Designing a minibinder against a lipoyl-binding domain

A valine sits on a strand at the heart of this site, forming a hydrophobic patch with an isoleucine and a methionine, while acidic side chains line the edges. The target is a lipoyl-binding domain-containing protein from Betaproteobacteria, and the binder is a three-helix design of 73 residues. All structures and binding outcomes here come from a prediction model, with none measured in an experiment.

Target sequence: MLLEIRVPEMGNDAKEAILVAWHRQPGDAVAQGEPLADVMTDKVNVEIVSPAAGTLKETRAAPDETVPVGAVIAMLEVAE

Starting binder: MSEAERLLRIYSEIIEFYAREARRLLAEAARRPSPGAREAFKEEPYVQYILRQYLIFHDLRKGMKAYIRALEQ

Backbone model:
Amino acid sequence: MLLEIRVPEMGNDAKEAILVAWHRQPGDAVAQGEPLADVMTDKVNVEIVSPAAGTLKETRAAPDETVPVGAVIAMLEVAE
Amino acid sequence: MSEAERLLRIYSEIIEFYAREARRLLAEAARRPSPGAREAFKEEPYVQYILRQYLIFHDLRKGMKAYIRALEQ
């Protein structure tokens, strides 16, 4: 099963965030709650953690990119 | 190449420095075992300074791109 990893709500009417860093790469096994990325606005830095144990299959945003809130930035493969 | 495009390249070079440092520091934070430890590391004054500079130059580059697009109209 593939789960979508999305940019979360950032608060304060933010519509987009900067993807600053990836901490995992496609092919990496990850645990639930493990940090995957950091995104930020001028108000807040948010870590994006894995919602489940699985394998990171792909990323869809590069560091330094501005991405819309709610955009899919990665795909996680999770055992059903 | 216009003067504005040269300034855009300069801003991009500056952001590359701060981006590399920001990513190094955030990677160090991500290796901490708990959310609280990660947050505490990111609250260090040096980490906050680097993240702030990254944001400033990212915004300046974005503004310069918009300015160049406006000149092309």

At the outset, binder R23, L26 and A30 on helix 1 lie along the target's V20 to H23 stretch. R38 and K42 on helix 2 pair with target E47 and D38, and helix 3 covers target I18 and M40. Each step mutates the working design, meaning the best binder so far.

Problem: What do R23→K on helix 1 and R61→L on helix 3 do?

Solution: They are predicted to destabilize the complex strongly. R23 hydrogen bonds to the target's V20 backbone and rests against A21 and P63. Lysine touches target V20 and pairs with D64 but loses that bond, suggesting that charge alone cannot replace arginine. L61 also gives up a faint contact with target D64, so the cause is not isolated.

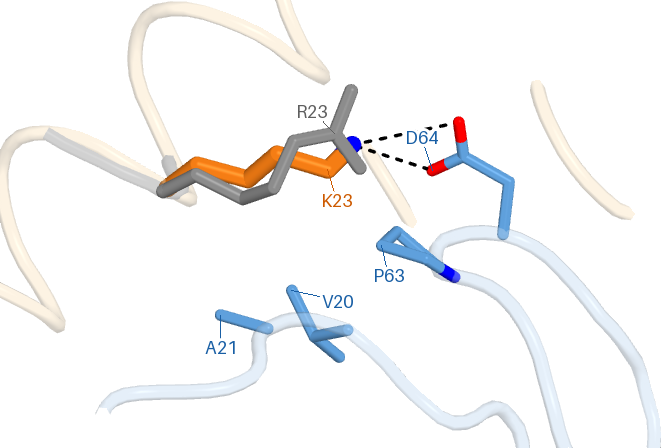
R23→K, with the old side chain gray, the new one orange, and target V20, A21, P63 and D64 blue. Only one of the repeated predictions is pictured each time, with dashes for its possible hydrogen bonds; the text follows the consensus of the predictions, so the two can differ.

Problem: How do two tyrosines fare, L26→Y and H58→Y?

Solution: The modelled complex is greatly destabilized, with no reliable pose. L26 had nestled against target V20, A21 and D38, while H58 on helix 3 touched target I18 and hydrogen bonded to the D64 backbone. Tyrosine may be too large for either spot.

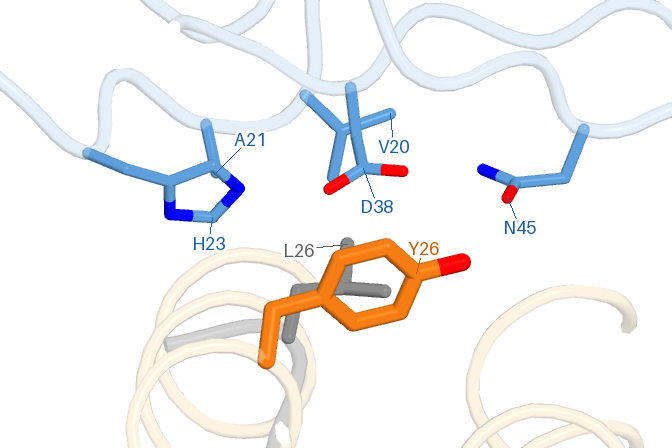
L26→Y laid onto the earlier pose, near target V20, A21 and D38.

Problem: What about R23→L with A27→Q, one turn along?

Solution: Severe destabilization is predicted. The binder docks differently, and neither new side chain keeps a lasting contact. Leucine cannot supply arginine's hydrogen bond to target V20, which may contribute.

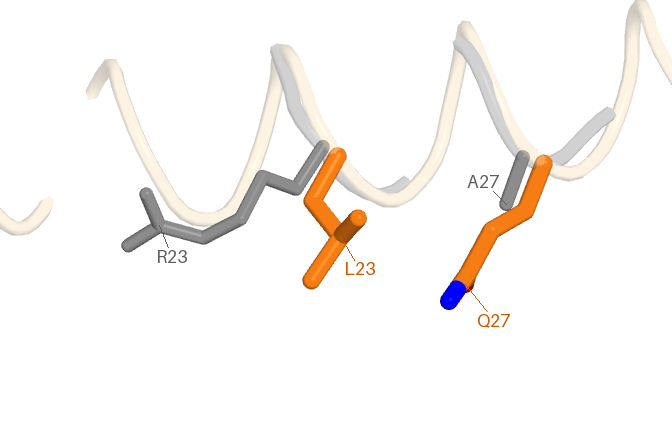
R23→L and A27→Q, with the old binder laid onto the variant's pose.

Problem: What follows from I14→T on helix 1 and E39→R on helix 2?

Solution: The pair is predicted to stabilize the complex, and both mutations join the working design. Neither position steadily touches the target before or after, so contacts do not explain the gain. A more positive binder might suit this acidic site.

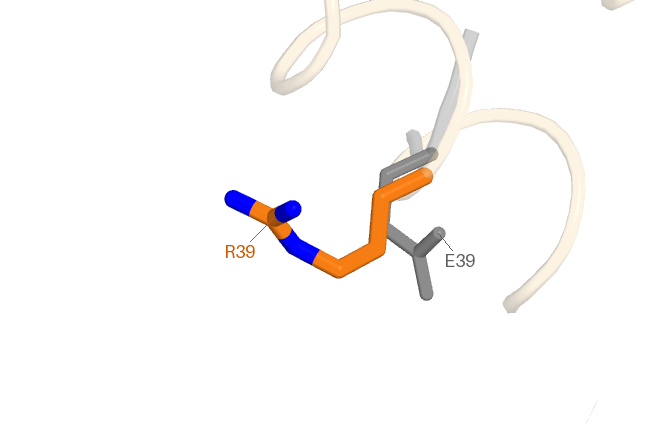
E39→R, with no target residue near enough to draw.

Problem: How does helix 2 respond to R38→F and K42→V?

Solution: The mutations sharply destabilize the predicted complex, leaving its pose uncertain. R38 had lain against target P35 and formed a salt bridge with E47, while K42 paired with target D38 and hydrogen bonded to N45. Hydrophobic replacements offer those polar groups no partner, a likely reason for the loss.

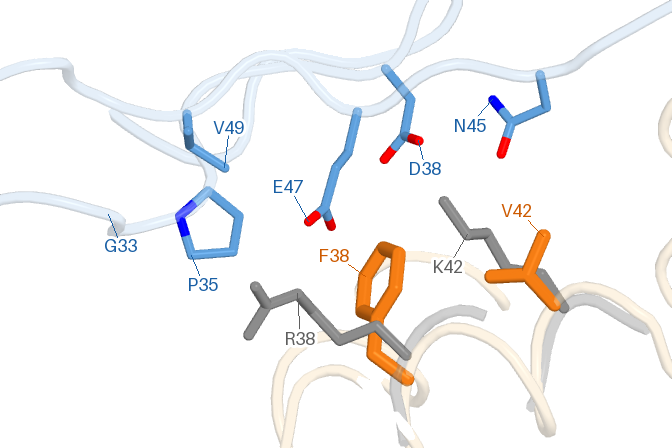
R38→F and K42→V laid onto the earlier pose, near target P35, D38, N45 and E47.

Problem: What happens with L26→M and, on helix 3, Y54→I?

Solution: A large destabilization is computed, and no dependable pose emerges. Y54 had covered target I18 and V20 and hydrogen bonded to D64. Isoleucine has neither its ring nor its hydroxyl, although the methionine may share the blame.

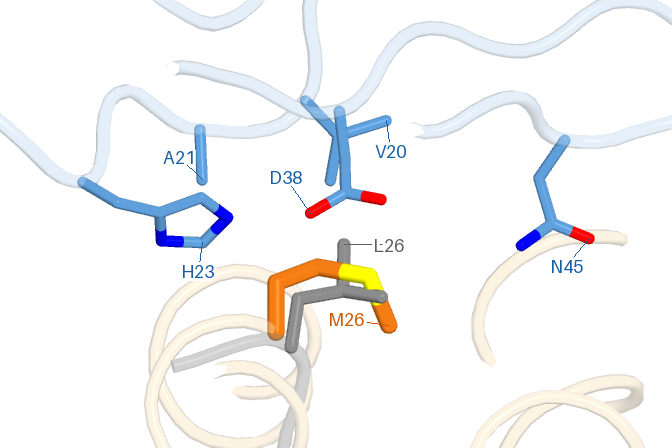
L26→M beside target V20, A21 and D38.

Problem: Where do I15→H on helix 1 and L55→Y on helix 3 lead?

Solution: They stabilize the modelled complex and are carried forward. H15 rests against target D64, which isoleucine only grazed. L55 touched target M40 and T41, whereas the larger, partly polar tyrosine spans I18, T41 and D42. Binder R23 trades its contacts with target A21 and P63 for a salt bridge to D64. Binder H58 also settles against that aspartate, and L51 leaves target M40. Either mutation could be responsible for the gain.

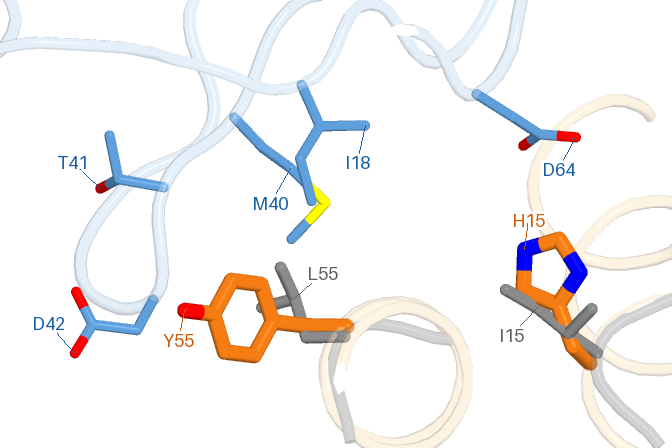
L55→Y and I15→H with target I18, M40, T41, D42 and D64.

Problem: What if L26→M comes with P35→W on helix 2?

Solution: This is predicted to destabilize the complex. Methionine keeps leucine's contacts with target V20 and D38, and W35, like the proline, only brushes target E47. However, binder R23 loses both its hydrogen bond and its salt bridge, so the cost may be indirect.

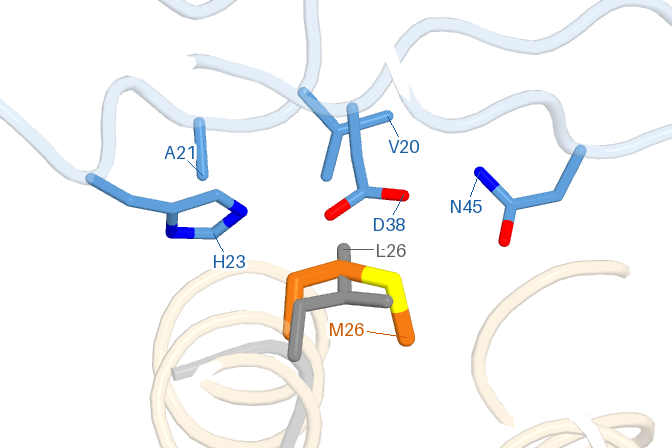
L26→M among target V20, D38 and N45.

Problem: What is the effect of R23→H and Y55→K?

Solution: The prediction is a destabilized complex. Lysine reaches the same target residues as Y55, but the short histidine merely touches target A21, giving up the bonds to V20 and D64. That points toward binder position 23 without isolating it.

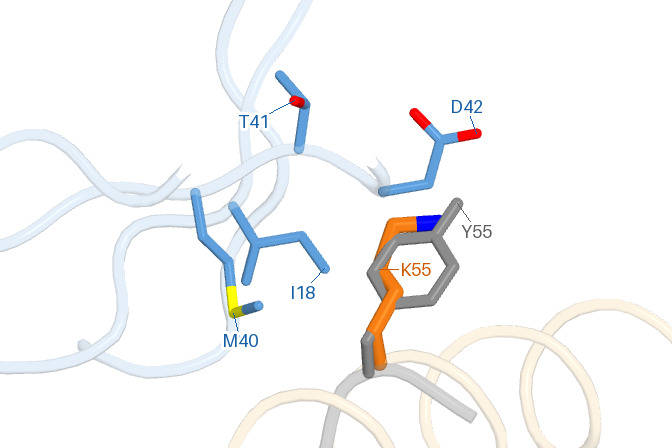
Y55→K with target I18, T41 and D42.

Problem: How does helix 1 take L26→F and A30→S?

Solution: Together they destabilize the computed complex. Phenylalanine adds a contact with target N45, while serine keeps target H23 but leaves P35. Binder R23 again loses both polar links, perhaps because the ring nudges the helix.

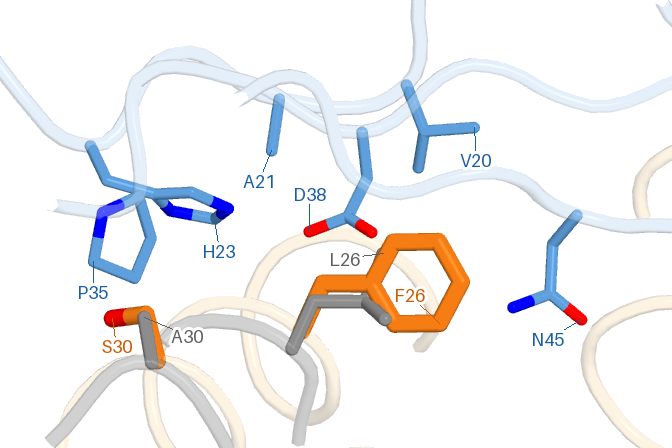
L26→F and A30→S with target V20, H23, P35, D38 and N45.

Problem: What comes of L26→H with R52→H on helix 3?

Solution: The complex is predicted to be strongly destabilized. H26 gains a hydrogen bond to target N45, but puts a polar ring against hydrophobic V20. Binder R23 loses its two links, and position 52 loses a glancing contact with target D42. These costs seem to outweigh the new bond.

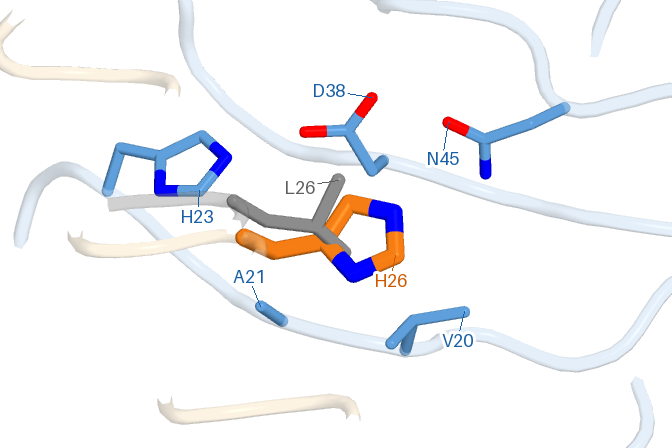
L26→H near target V20, D38 and N45.

Problem: And if R52→H accompanies A22→W on helix 1?

Solution: The model predicts heavy destabilization. Alanine scarcely reached target V20, whereas tryptophan lies against V20, M40 and N45, though binder H15 slips off target D64. The contacts explain little here. Crowding by the ring or the loss of R52's charge could matter.

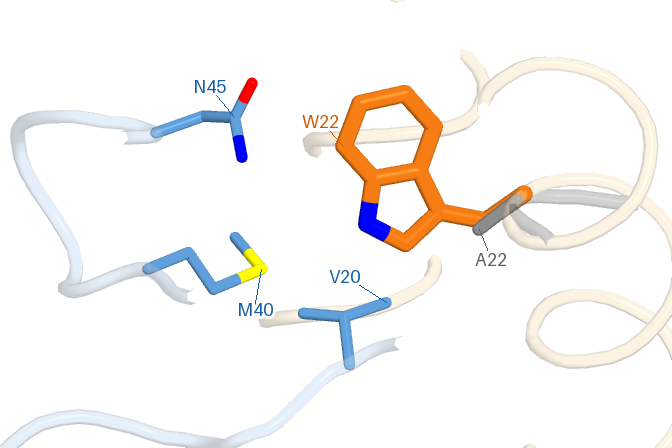
A22→W with target V20, M40 and N45.

Problem: How do L26→R and R52→Q compare with the working design?

Solution: They are expected to destabilize the complex greatly, and the binder cannot be placed with confidence. Arginine could in principle pair with target D38, but probably suits V20 poorly. R52's charge near target D42 is also gone again.

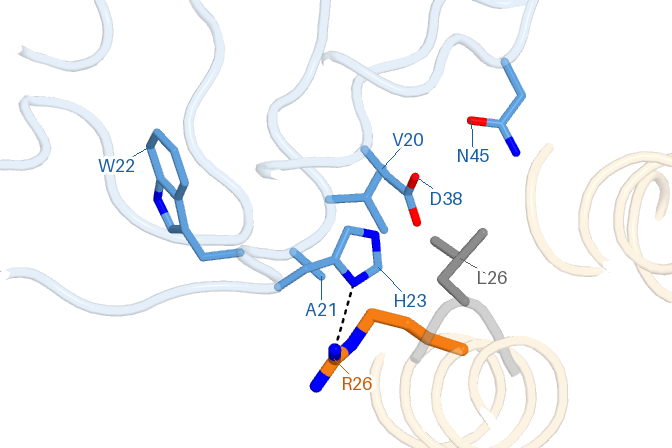
L26→R beside target V20, H23 and D38.

Problem: What do R23→H and L26→A produce together?

Solution: The predicted complex is severely destabilized. Histidine touches target A21 and P63 in place of arginine's bonds, and alanine reaches only target D38. Binder Y54 also leaves target V20, so three contacts with that valine vanish, plausibly explaining the size of the loss.

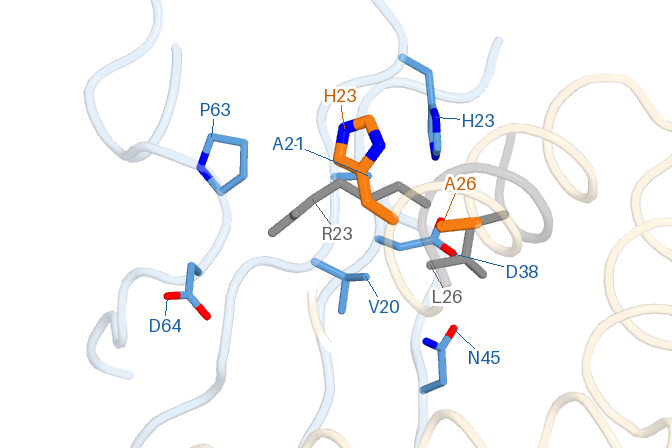
L26→A and R23→H with target V20, A21, D38, P63 and D64.

Problem: What about A4→P early in helix 1 and M64→Q on helix 3?

Solution: Predicted stability is essentially unchanged, and the working design stays as it is. Neither position has a lasting target contact in either form.

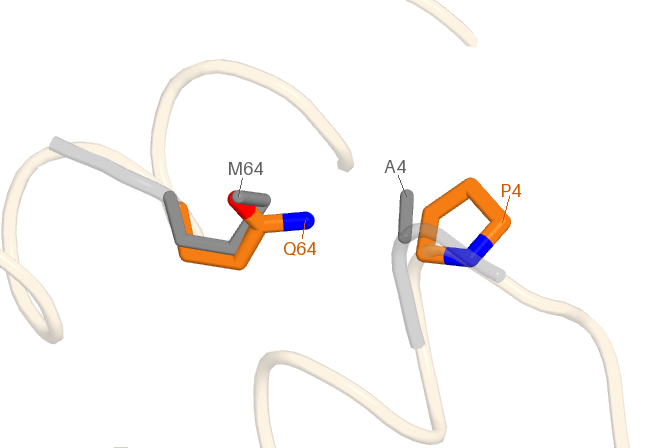
A4→P and M64→Q, with no target residue near enough to draw.

Problem: What results from A30→V and Y54→G?

Solution: Strong destabilization is predicted. Glycine forfeits the tyrosine's contacts with target I18, V20, M40 and D64, and tends to weaken helices. V30 loses target P35, and binder R23 loses its backbone bond. The missing ring is probably the larger cost.

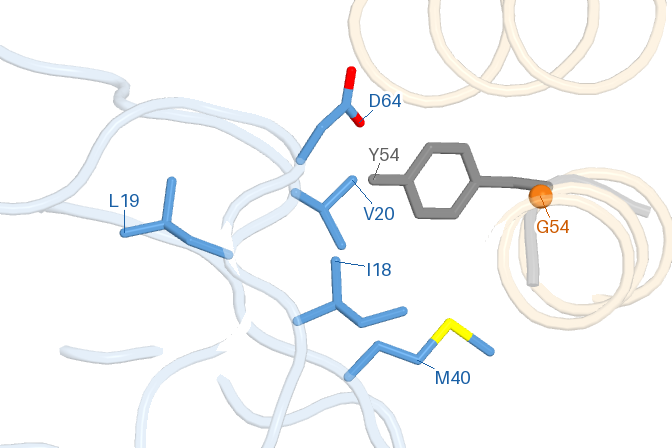
Y54→G with target I18, V20, M40 and D64.

Problem: How do A27→N and A30→H fare on helix 1?

Solution: They destabilize the modelled complex. Both hydrogen bond to target H23, and H30 also bonds to target D38, which alanine's side chain cannot do. Yet binder R23 loses its links to target V20 and D64, apparently a poor exchange.

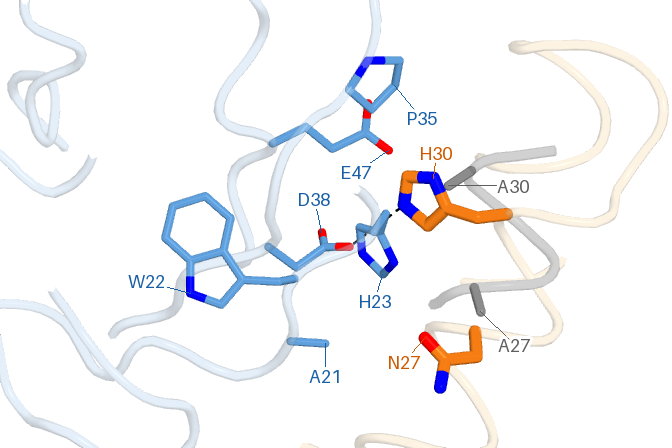
A30→H and A27→N with target H23, P35 and D38.

Problem: What if L26→F is paired with A27→H?

Solution: The complex is destabilized in the prediction. H27 only skims target A21, W22 and H23. As before, F26 adds target N45 while binder R23 loses both polar links, a repetition that implicates the phenylalanine.

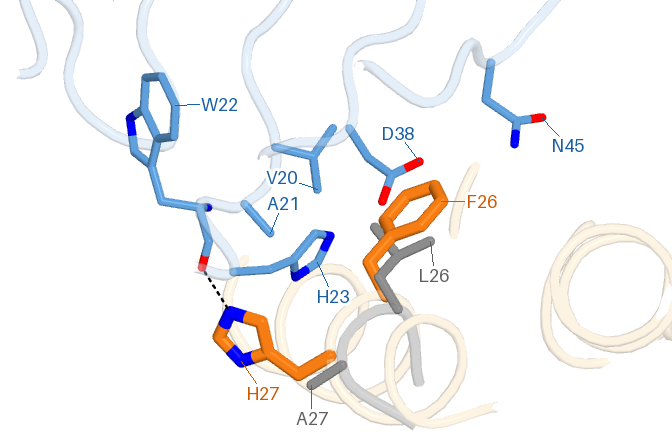
L26→F and A27→H near target V20, H23, D38 and N45.

Problem: What do L26→A and M64→L do?

Solution: They are predicted to destabilize the complex. Binder position 64 still makes no steady contact, so the alanine is the likelier cause. It falls short of target V20, and binder R23 once more loses both links.

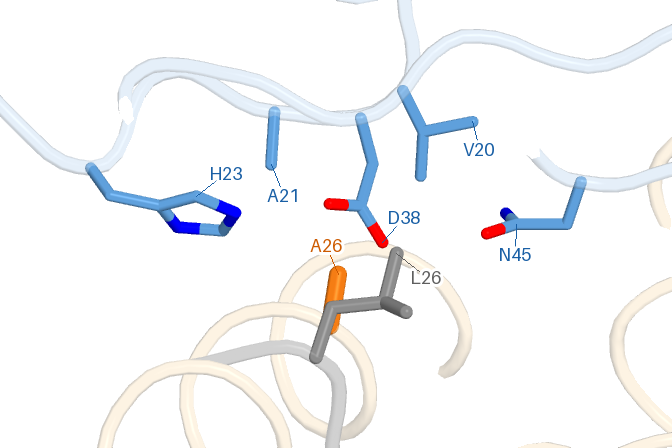
L26→A beside target V20, A21 and D38.

The best design carries I14→T, I15→H, E39→R and L55→Y. Its interface is confidently modelled, and its complex is predicted to be far more stable than the starting one.

Final binder: MSEAERLLRIYSETHEFYAREARRLLAEAARRPSPGARRAFKEEPYVQYILRQYYIFHDLRKGMKAYIRALEQ

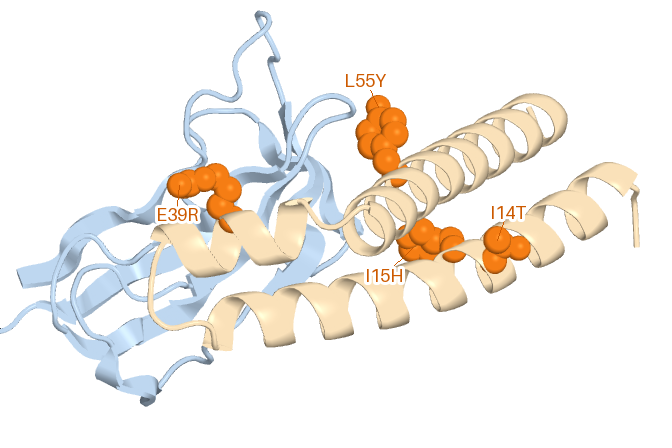
The final complex, with the target pale blue, the binder pale orange, and side chains that differ from the start as orange spheres.

The predictions favor hydrophobic cover for target V20 and I18, surrounded by partners for the acidic edge. Because mutations came in pairs, each single preference is an inference. On helix 1, position 26 favors leucine, as every variant with a smaller, more flexible, aromatic or charged side chain there fares worse. Position 23 favors arginine, which can bridge the target's V20 backbone and D64, and position 30 favors a small alanine. Helix 2 favors positive R38 and K42 opposite target E47 and D38. Helix 3 favors Y54 and H58, rings that both cover target I18 and hydrogen bond to D64. H15 with Y55 helps as a pair, as does T14 with R39.

The predictions argue against removing the salt bridges, uncovering target V20, or adding helix 1 contacts at the expense of binder R23's bonds. Binder R52 is also best left alone, since every variant replacing it is strongly destabilized in the model, though always alongside another mutation.